How does a binder grip a surface that is partly greasy, partly polar and dotted with negative charge? The target, a bacterial Roadblock/LAMTOR2 domain-containing protein, poses this problem at a site where a helical stretch of small and hydrophobic residues lies beside loops bearing aromatic and acidic side chains. The binder is a nanobody, with three binding loops (CDR1, CDR2 and CDR3) on a supporting framework. Nothing here is measured in a laboratory: all structures and outcomes are computed.

Target sequence: MTEIQKILAEFTNIEGVHTACLVGRDGFLLDSLARAGIDSEMIGAIASSGFGSAESMGNQLGQGDLRMTMFEFANGPVMFAPVGEEAFLVIVADQETNLGWIRISIKKNSKKIQQVAAL

Starting nanobody: EVQLVESGGGVVQPGGSLRLSCAASGFTSNNYAMYWYRQAAGIERELIASISSSGRIRYVDSVKGRFTISRDNSENTMYLQMNSLRAEDTGLYYCAAIEVRRGYPPQFYWGQGTLVTVSS

Predicted structure:
């Protein structure tokens, strides 16, 4: 398990969270812990487009820097959060997850991830 | 029209080497990541190596230390140097590319594959 993956495991250890990816803003997957059957490279590319759109929306609306985006789907949430200037997290969970704990864990671990990934 | 064309596959003995190439054309920019996938018979296609437009590289554990990915942006060509080949490396090797533009759906491109057979 890589050093990045050890930190990503703090997310997948949250009840309901089954996938955590660190993705470059260019769509390049840096590392992941993903449920079997998930193509993390493909998910990273899709997420990067969505993350960039969310950043553009905030800028056009005058809302400042993006701190977090959450999509609520029928089977659970998908959350994006920036990690420094060059990357972002993708967290995928079941409906039963605690969004508050995920948000706290993102805030707690963002700097650590940035340091370990040399971002 | 974007095209990815693989070459360099063939038959090789265990312990041998092959170098695969993937020539890319038709991209509207140089900002795309490139990937090698392989598919053995009866198994899902798996990522084995990737290289970003900025040169960041990733390998799966099963090929780390044996395979080397590289990219020549001036010729829009990616390479995979495969050393110390094993029977389990046999399969169809695909080149893939992902082009990401902010605010647009990602564009995915696949080559047709080049066959690598490792056998006595």
């Amino acid at each position: 398990m890589t050093e990045i993956q050890k930190i990503l495991a703090e997310f997948t250890n949250i009840e309901g969270v089954h996938t955590a990816c660190l993705v470059g803003r260019d769509g390049f997957l840096l590392d992941s812990l993903a449920r079997a059957g998930i193509d993390s490279e493909m998910i990273g590319a899709i997420a990067s487009s969505g993350f960039g759109s969310a950043e553009s929306m905030g800028n056009q609306l005058g809302q400042g820097d993006l701190r977090m985006t959450m999509f609520e789907f029928a089977n659970g949430p998908v959350m994006f959060a920036p990690v420094g200037e060059e990357a972002f997290l993708v967290i995928v969970a079941d409906q039963e997850t605690n969004l508050g704990w995920i948000r706290i864990s993102i805030k707690k671990n963002s700097k650590k991830i940035q340091q370990v990934a040399a971002l | 029209e974007v095209q990815l064309v693989e070459s360099g596959g063939g038959v090789v003995q265990p312990g041998g080497s092959l170098r695969l190439s993937c020539a890319a054309s038709g991209f509207t920019s140089n900002n795309y990541a490139m990937y090698w996938y392989r598919q053995a018979a009866g198994i899902e296609r798996e990522l084995i190596a990737s290289i970003s437009s900025s040169g960041r590289i990733r390998y799966v554990d099963s090929v780390k230390g044996r395979f080397t990915i590289s990219r020549d942006n001036s010729e829009n060509t990616m390479y995979l140097q495969m050393n110390s080949l094993r029977a389990e490396d046999t399969g169809l090797y695909y080149c893939a590319a992902i082009e990401v533009r902010r605010g647009y759906p990602p564009q995915f491109y696949w080559g047709q594959g080049t066959l690598v057979t490792v056998s006595s």

Residues are numbered sequentially along each chain, not by an antibody scheme. Each candidate is made from, and compared with, the template, meaning the best design so far.

## Candidate 1: two aromatic residues

What happens when the starting nanobody takes Tyr35Leu in CDR1 and Phe108His in CDR3?

Result: Computed binding goes down. In the template, Tyr35 grazes target Gly27, Phe28 and Glu41, while Phe108 rests against target Met42. The candidate cannot be placed reliably on the target, so its contacts are unknown, and neither mutation can be blamed alone.

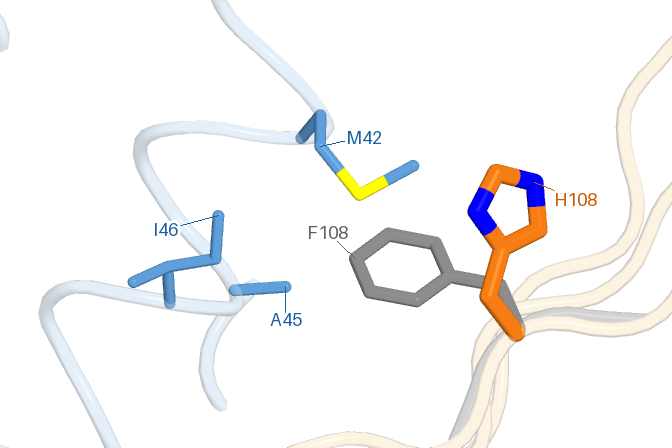
Phe108His beside target Met42, Ala45 and Ile46, with the old side chain gray, the new one orange and target residues blue. The close-ups each come from a single predicted structure, whose polar contacts are dashed; some don't hold up in repeat predictions, and the text doesn't count them.

## Candidate 2: threonine and valine

How does the complex respond to Ile57Thr in CDR2 together with Arg102Val in CDR3?

Result: The pair is predicted to stabilize the complex, and both mutations enter the template. Position 57 only brushes target Phe28, before and after. Val102 keeps arginine's contact with target Gly52 but loses its hydrogen bond to target Ser56, and binder Ser53 newly meets target Asp26. A compact side chain may suit the flat surface at a glycine, though the two mutations' effects cannot be separated.

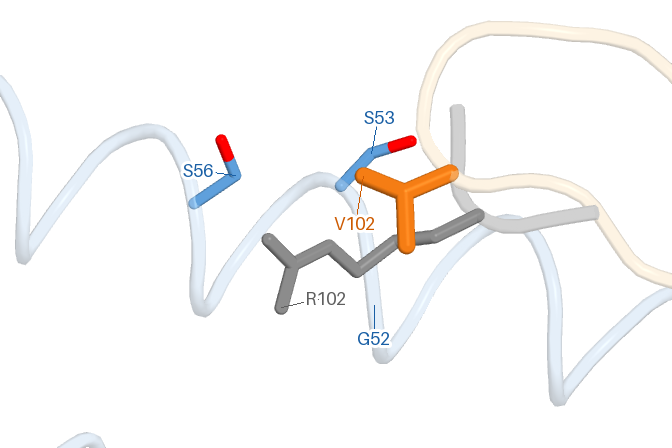
Arg102Val near target Gly52, Ser53 and Ser56.

## Candidate 3: leucine at 50

What does Ser50Leu, a larger and greasier side chain in CDR2, do?

Result: It lowers computed binding. Ser50 lightly touches target Phe28, whereas leucine leaves no dependable model of the complex. There may be too little room for it.

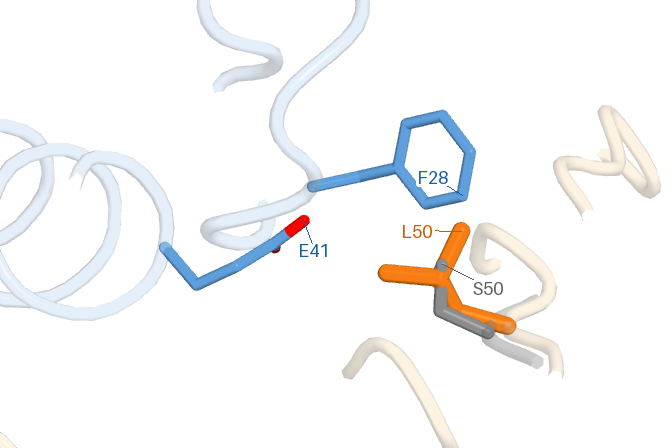
Ser50Leu with target Phe28 and Glu41.

## Candidate 4: an acid at 102

What follows when Val102Glu puts a negative charge in CDR3?

Result: The mutation is predicted to destabilize the complex. Glutamate lies against target Gly52 as valine does, but its charge comes close to target Glu55, making repulsion a likely cause. Binder Phe108 also loses contact with target Ala45.

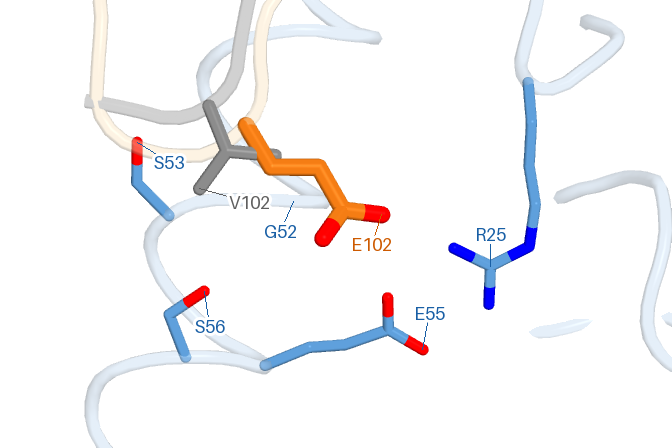
Val102Glu among target Arg25, Gly52, Ser53, Glu55 and Ser56.

## Candidate 5: one carbon fewer

Does Ile98Val in CDR3 make a difference?

Result: Computed binding is about the same, and the template keeps isoleucine. Ile98 sits against target Ala45, while valine only skims Ala45 and Asp26. Binder Arg58 gains contact with target Leu30, which may compensate.

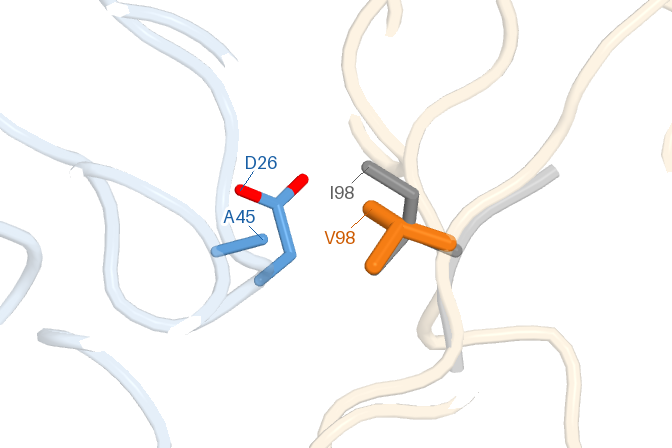
Ile98Val beside target Asp26 and Ala45.

## Candidate 6: isoleucine at 50

How does Ser50Ile, which branches closer to the CDR2 backbone than leucine, fare?

Result: Computed binding falls sharply. Serine's light contact with target Phe28 gives way to a complex with no trustworthy arrangement. Together with leucine, this suggests that position 50 needs to stay small, polar or both.

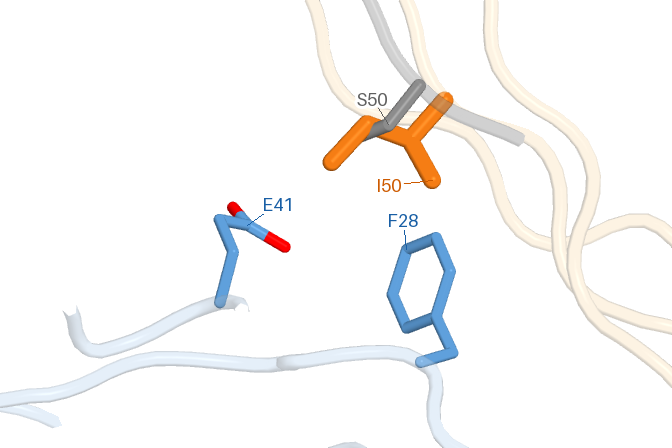
Ser50Ile with target Phe28 and Glu41.

## Candidate 7: phenylalanine at 100

What does an aromatic ring do in CDR3, through Val100Phe?

Result: The predicted complex is less stable. Valine touches target Asp26, Ser48 and Ser49, whereas phenylalanine lies against Asp26, Gly27 and Ala45. Binder Ser53 loses its packing and hydrogen bonds with target Asp26, so the ring may be crowding out neighboring interactions.

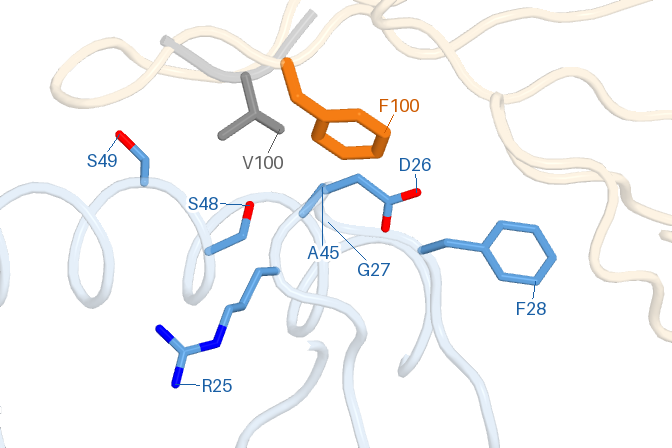
Val100Phe amid target Asp26, Gly27, Ala45, Ser48 and Ser49.

## Candidate 8: serine at 103

What if Gly103Ser gives this CDR3 position a side chain?

Result: Computed binding drops. The backbone hydrogen bond to target Ser53 survives, so the contacts do not explain the loss. Glycine can adopt backbone angles that other residues resist, and the loop may depend on that freedom.

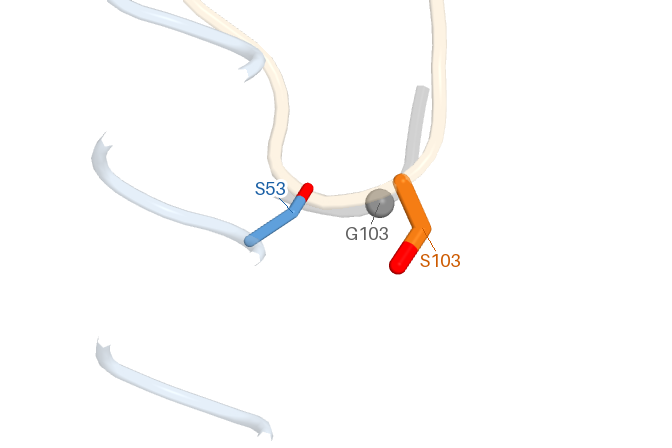
Gly103Ser next to target Ser53.

## Candidate 9: threonine at 103

Does Gly103Thr behave differently?

Result: It too is predicted to destabilize the complex. Glycine's backbone bonds to target Ser53, but with threonine the binder's placement is too uncertain to read contacts. Both substitutions fit a need for glycine here.

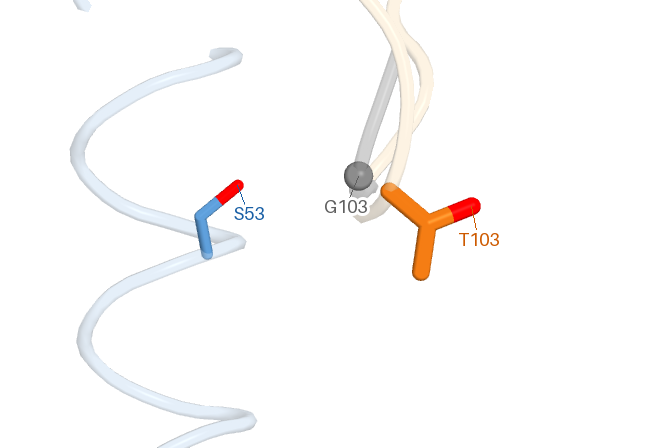
Gly103Thr next to target Ser53.

## Candidate 10: tyrosine at 56

What comes of trading a charge for a ring in CDR2, with Arg56Tyr?

Result: Predicted stability is essentially unchanged, and arginine stays. Both residues lie against target Phe28 and Leu30 and hydrogen-bond to the backbone of target Ala117. Tyrosine gives up the bond to target Ala118 but reaches target Leu119, apparently an even exchange.

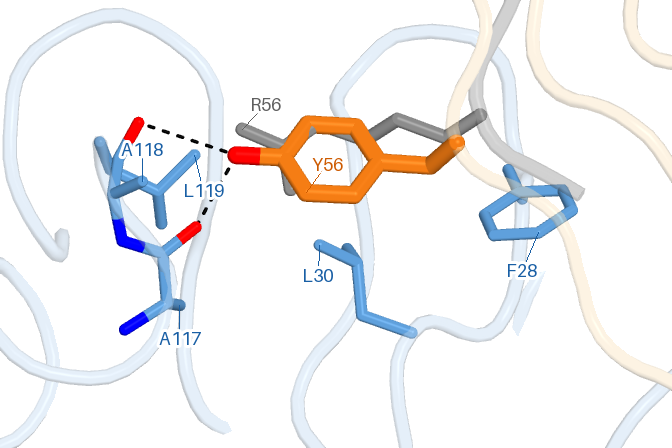
Arg56Tyr with target Phe28, Leu30, Ala117, Ala118 and Leu119.

## Candidate 11: isoleucine at 33

How does added hydrophobic bulk in CDR1, from Ala33Ile, affect the complex?

Result: Computed binding rises greatly, and Ile33 joins the template. Alanine contacts target Phe28 alone, while isoleucine covers Gly27 as well, plausibly filling space that a methyl group leaves empty.

The surroundings also shift. Binder Ser53 lets go of target Asp26, whose backbone now hydrogen-bonds with binder Asn31. Binder Tyr35 settles against target Glu41, and binder Arg56 forms a salt bridge with target Glu86.

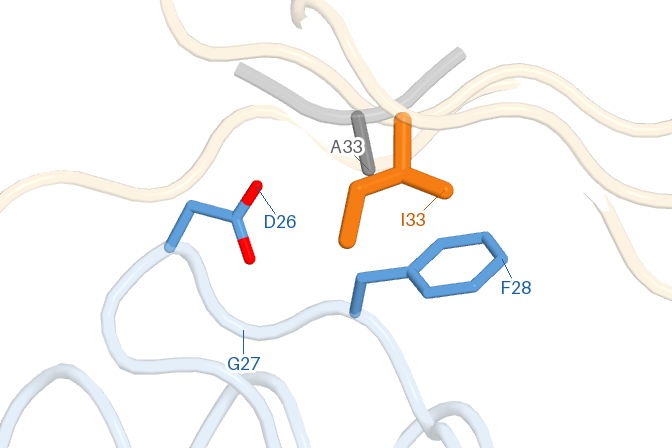
Ala33Ile beside target Asp26, Gly27 and Phe28.

## Candidate 12: asparagine at 35

What happens when Tyr35Asn replaces a CDR1 ring with a short amide?

Result: The change weakens predicted binding. Tyrosine leans on target Glu41, whereas asparagine makes no lasting contact with the target, probably because it cannot reach.

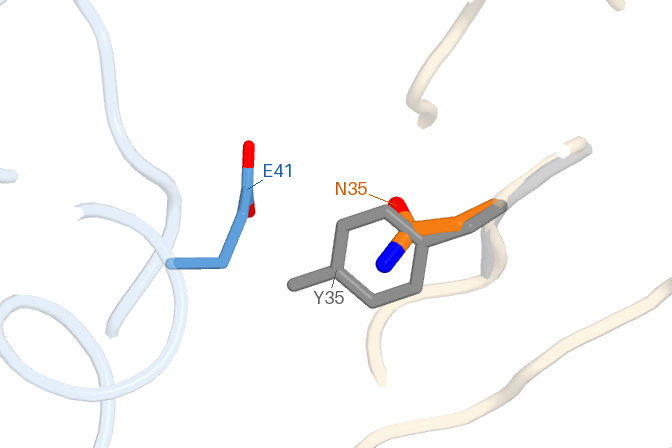
Tyr35Asn near target Glu41.

## Candidate 13: histidine and valine

How do Asn31His in CDR1 and Ser54Val in CDR2 act together?

Result: They are predicted to destabilize the complex. Asn31 touches target Asp26 and bonds to its backbone, and Ser54 grazes the same residue, but neither replacement keeps a consistent target contact. Binder Arg58 also loses its bond to the backbone of target Leu29, although binder Val100 gains contact with target Ser49. Releasing Asp26 may be the cost, but neither mutation is tested alone.

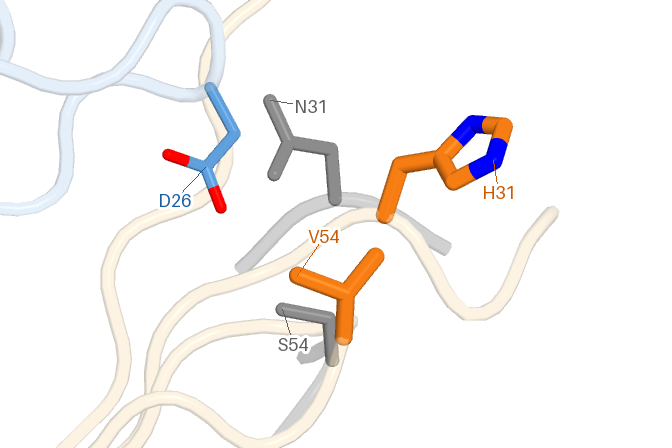
Asn31His and Ser54Val around target Asp26.

## Candidate 14: methionine at 51

What is the effect of a more flexible CDR2 side chain, Ile51Met?

Result: Computed binding goes down. Either residue only brushes target Phe28, and contacts are even gained, by binder Arg58 with target Phe28 and by binder Val102 with target Ser53. The contacts therefore leave this outcome unexplained.

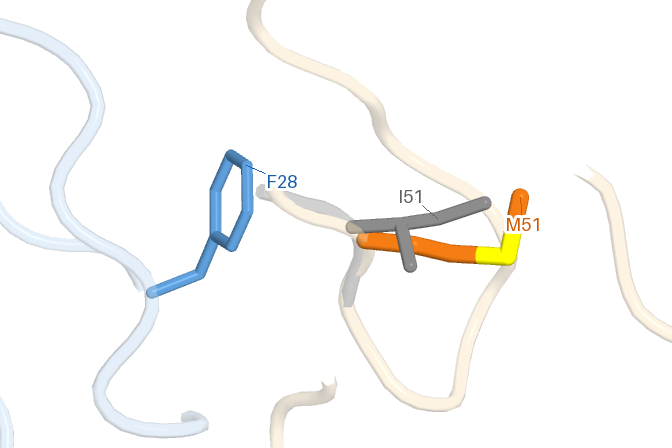
Ile51Met near target Phe28.

## Candidate 15: histidine at 100

What does Val100His, a polar ring in CDR3, bring?

Result: Predicted stability declines. Valine's contact with target Ala45 is replaced by packing and hydrogen bonds with target Ser48 and Ser49. However, binder Asn31, Arg58 and Gly103 lose hydrogen bonds to target Asp26, Leu29 and Ser49, respectively. As with phenylalanine, a ring here seems to disturb the wider fit.

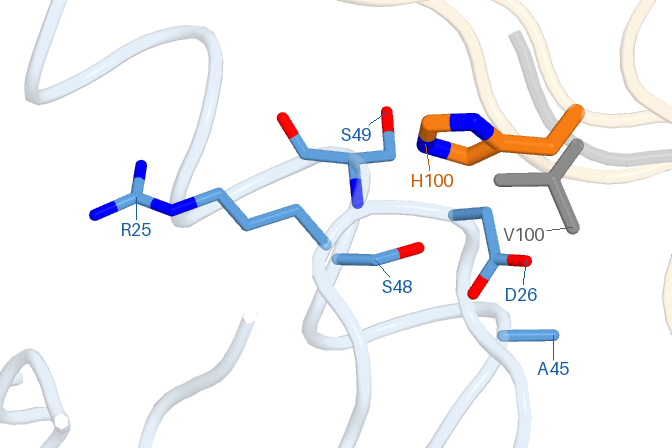
Val100His among target Arg25, Asp26, Ala45, Ser48 and Ser49.

## Candidate 16: alanine at 56

What if Arg56Ala shortens this CDR2 side chain to a methyl group?

Result: Computed binding decreases. Alanine still touches target Phe28 but loses target Leu30 and the salt bridge to target Glu86, and binder Asn31 parts from target Asp26. Since tyrosine is tolerated in an earlier template, reach may matter more here than charge.

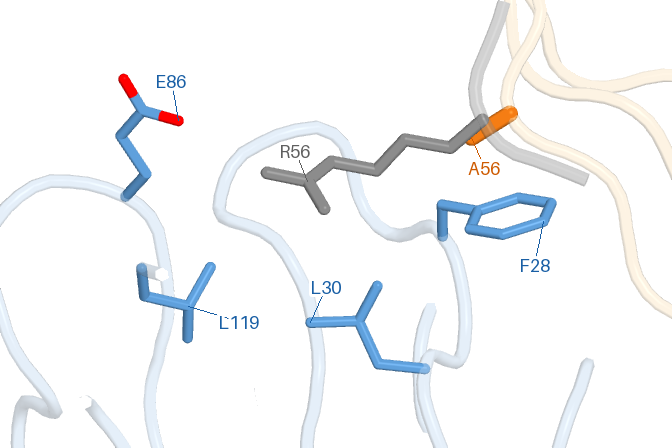
Arg56Ala with target Phe28, Leu30, Glu86 and Leu119.

## Candidate 17: arginine at 108

How does the complex respond when Phe108Arg adds a positive charge to CDR3?

Result: The mutation is predicted to stabilize the complex and is kept. Arginine preserves phenylalanine's contact with target Met42 and adds a salt bridge to target Asp39, so its hydrocarbon stem and charged tip both appear useful. Binder Arg58 gains contact with target Phe28 and a salt bridge to target Asp31, and shifts its hydrogen bond from the target backbone at Leu29 to Leu30. Binder Ile98 loses contact with target Ala45.

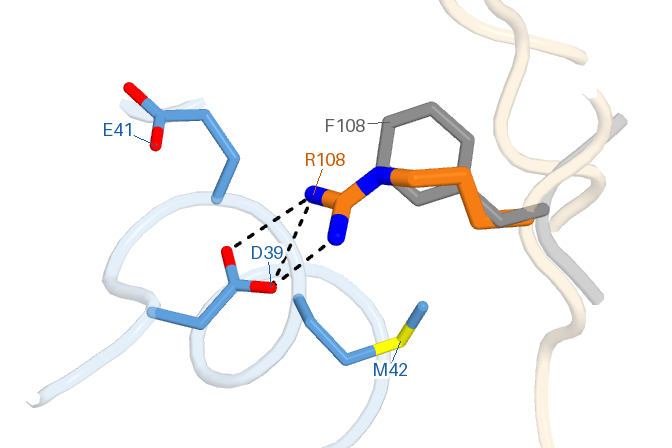
Phe108Arg beside target Asp39, Glu41 and Met42.

## What this target wants

The best design is candidate 17, carrying Ala33Ile, Ile57Thr, Arg102Val and Phe108Arg. Its computed binding is far above that of the starting nanobody, and its interface is predicted with confidence.

Final sequence: EVQLVESGGGVVQPGGSLRLSCAASGFTSNNYIMYWYRQAAGIERELIASISSSGRTRYVDSVKGRFTISRDNSENTMYLQMNSLRAEDTGLYYCAAIEVRVGYPPQRYWGQGTLVTVSS

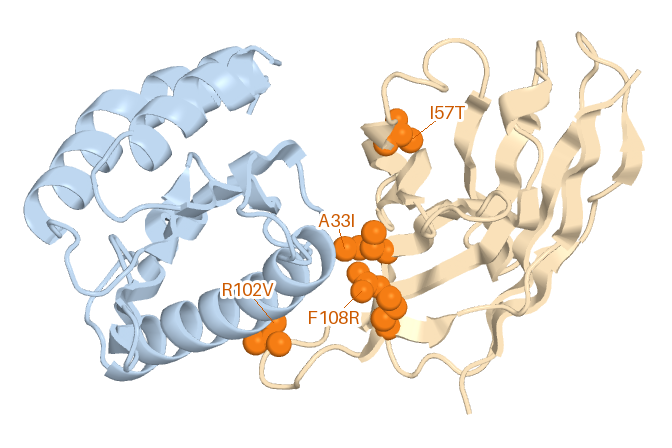
The whole final complex, with the target pale blue, the binder pale orange and side chains that differ from the start as orange spheres.

Around target Phe28, the predictions favor a hydrophobic isoleucine at binder position 33, a small serine at 50 and a long or aromatic side chain at 56. Nearby, binder Asn31 holds the backbone of target Asp26, binder Tyr35 rests on target Glu41, and binder Arg58, never varied, pairs with target Asp31 and Glu41.

Along the target's helical stretch, they favor compact aliphatic residues at binder positions 98, 100 and probably 102, with glycine at 103, where the CDR3 backbone bonds to target Ser49. At 108 they favor arginine, which reaches both Met42 and Asp39 of the target.

The predictions disfavor hydrophobic bulk at binder position 50, methionine at 51, rings at 100, an acid at 102, added side chains at 103, and short replacements at 35 or 56.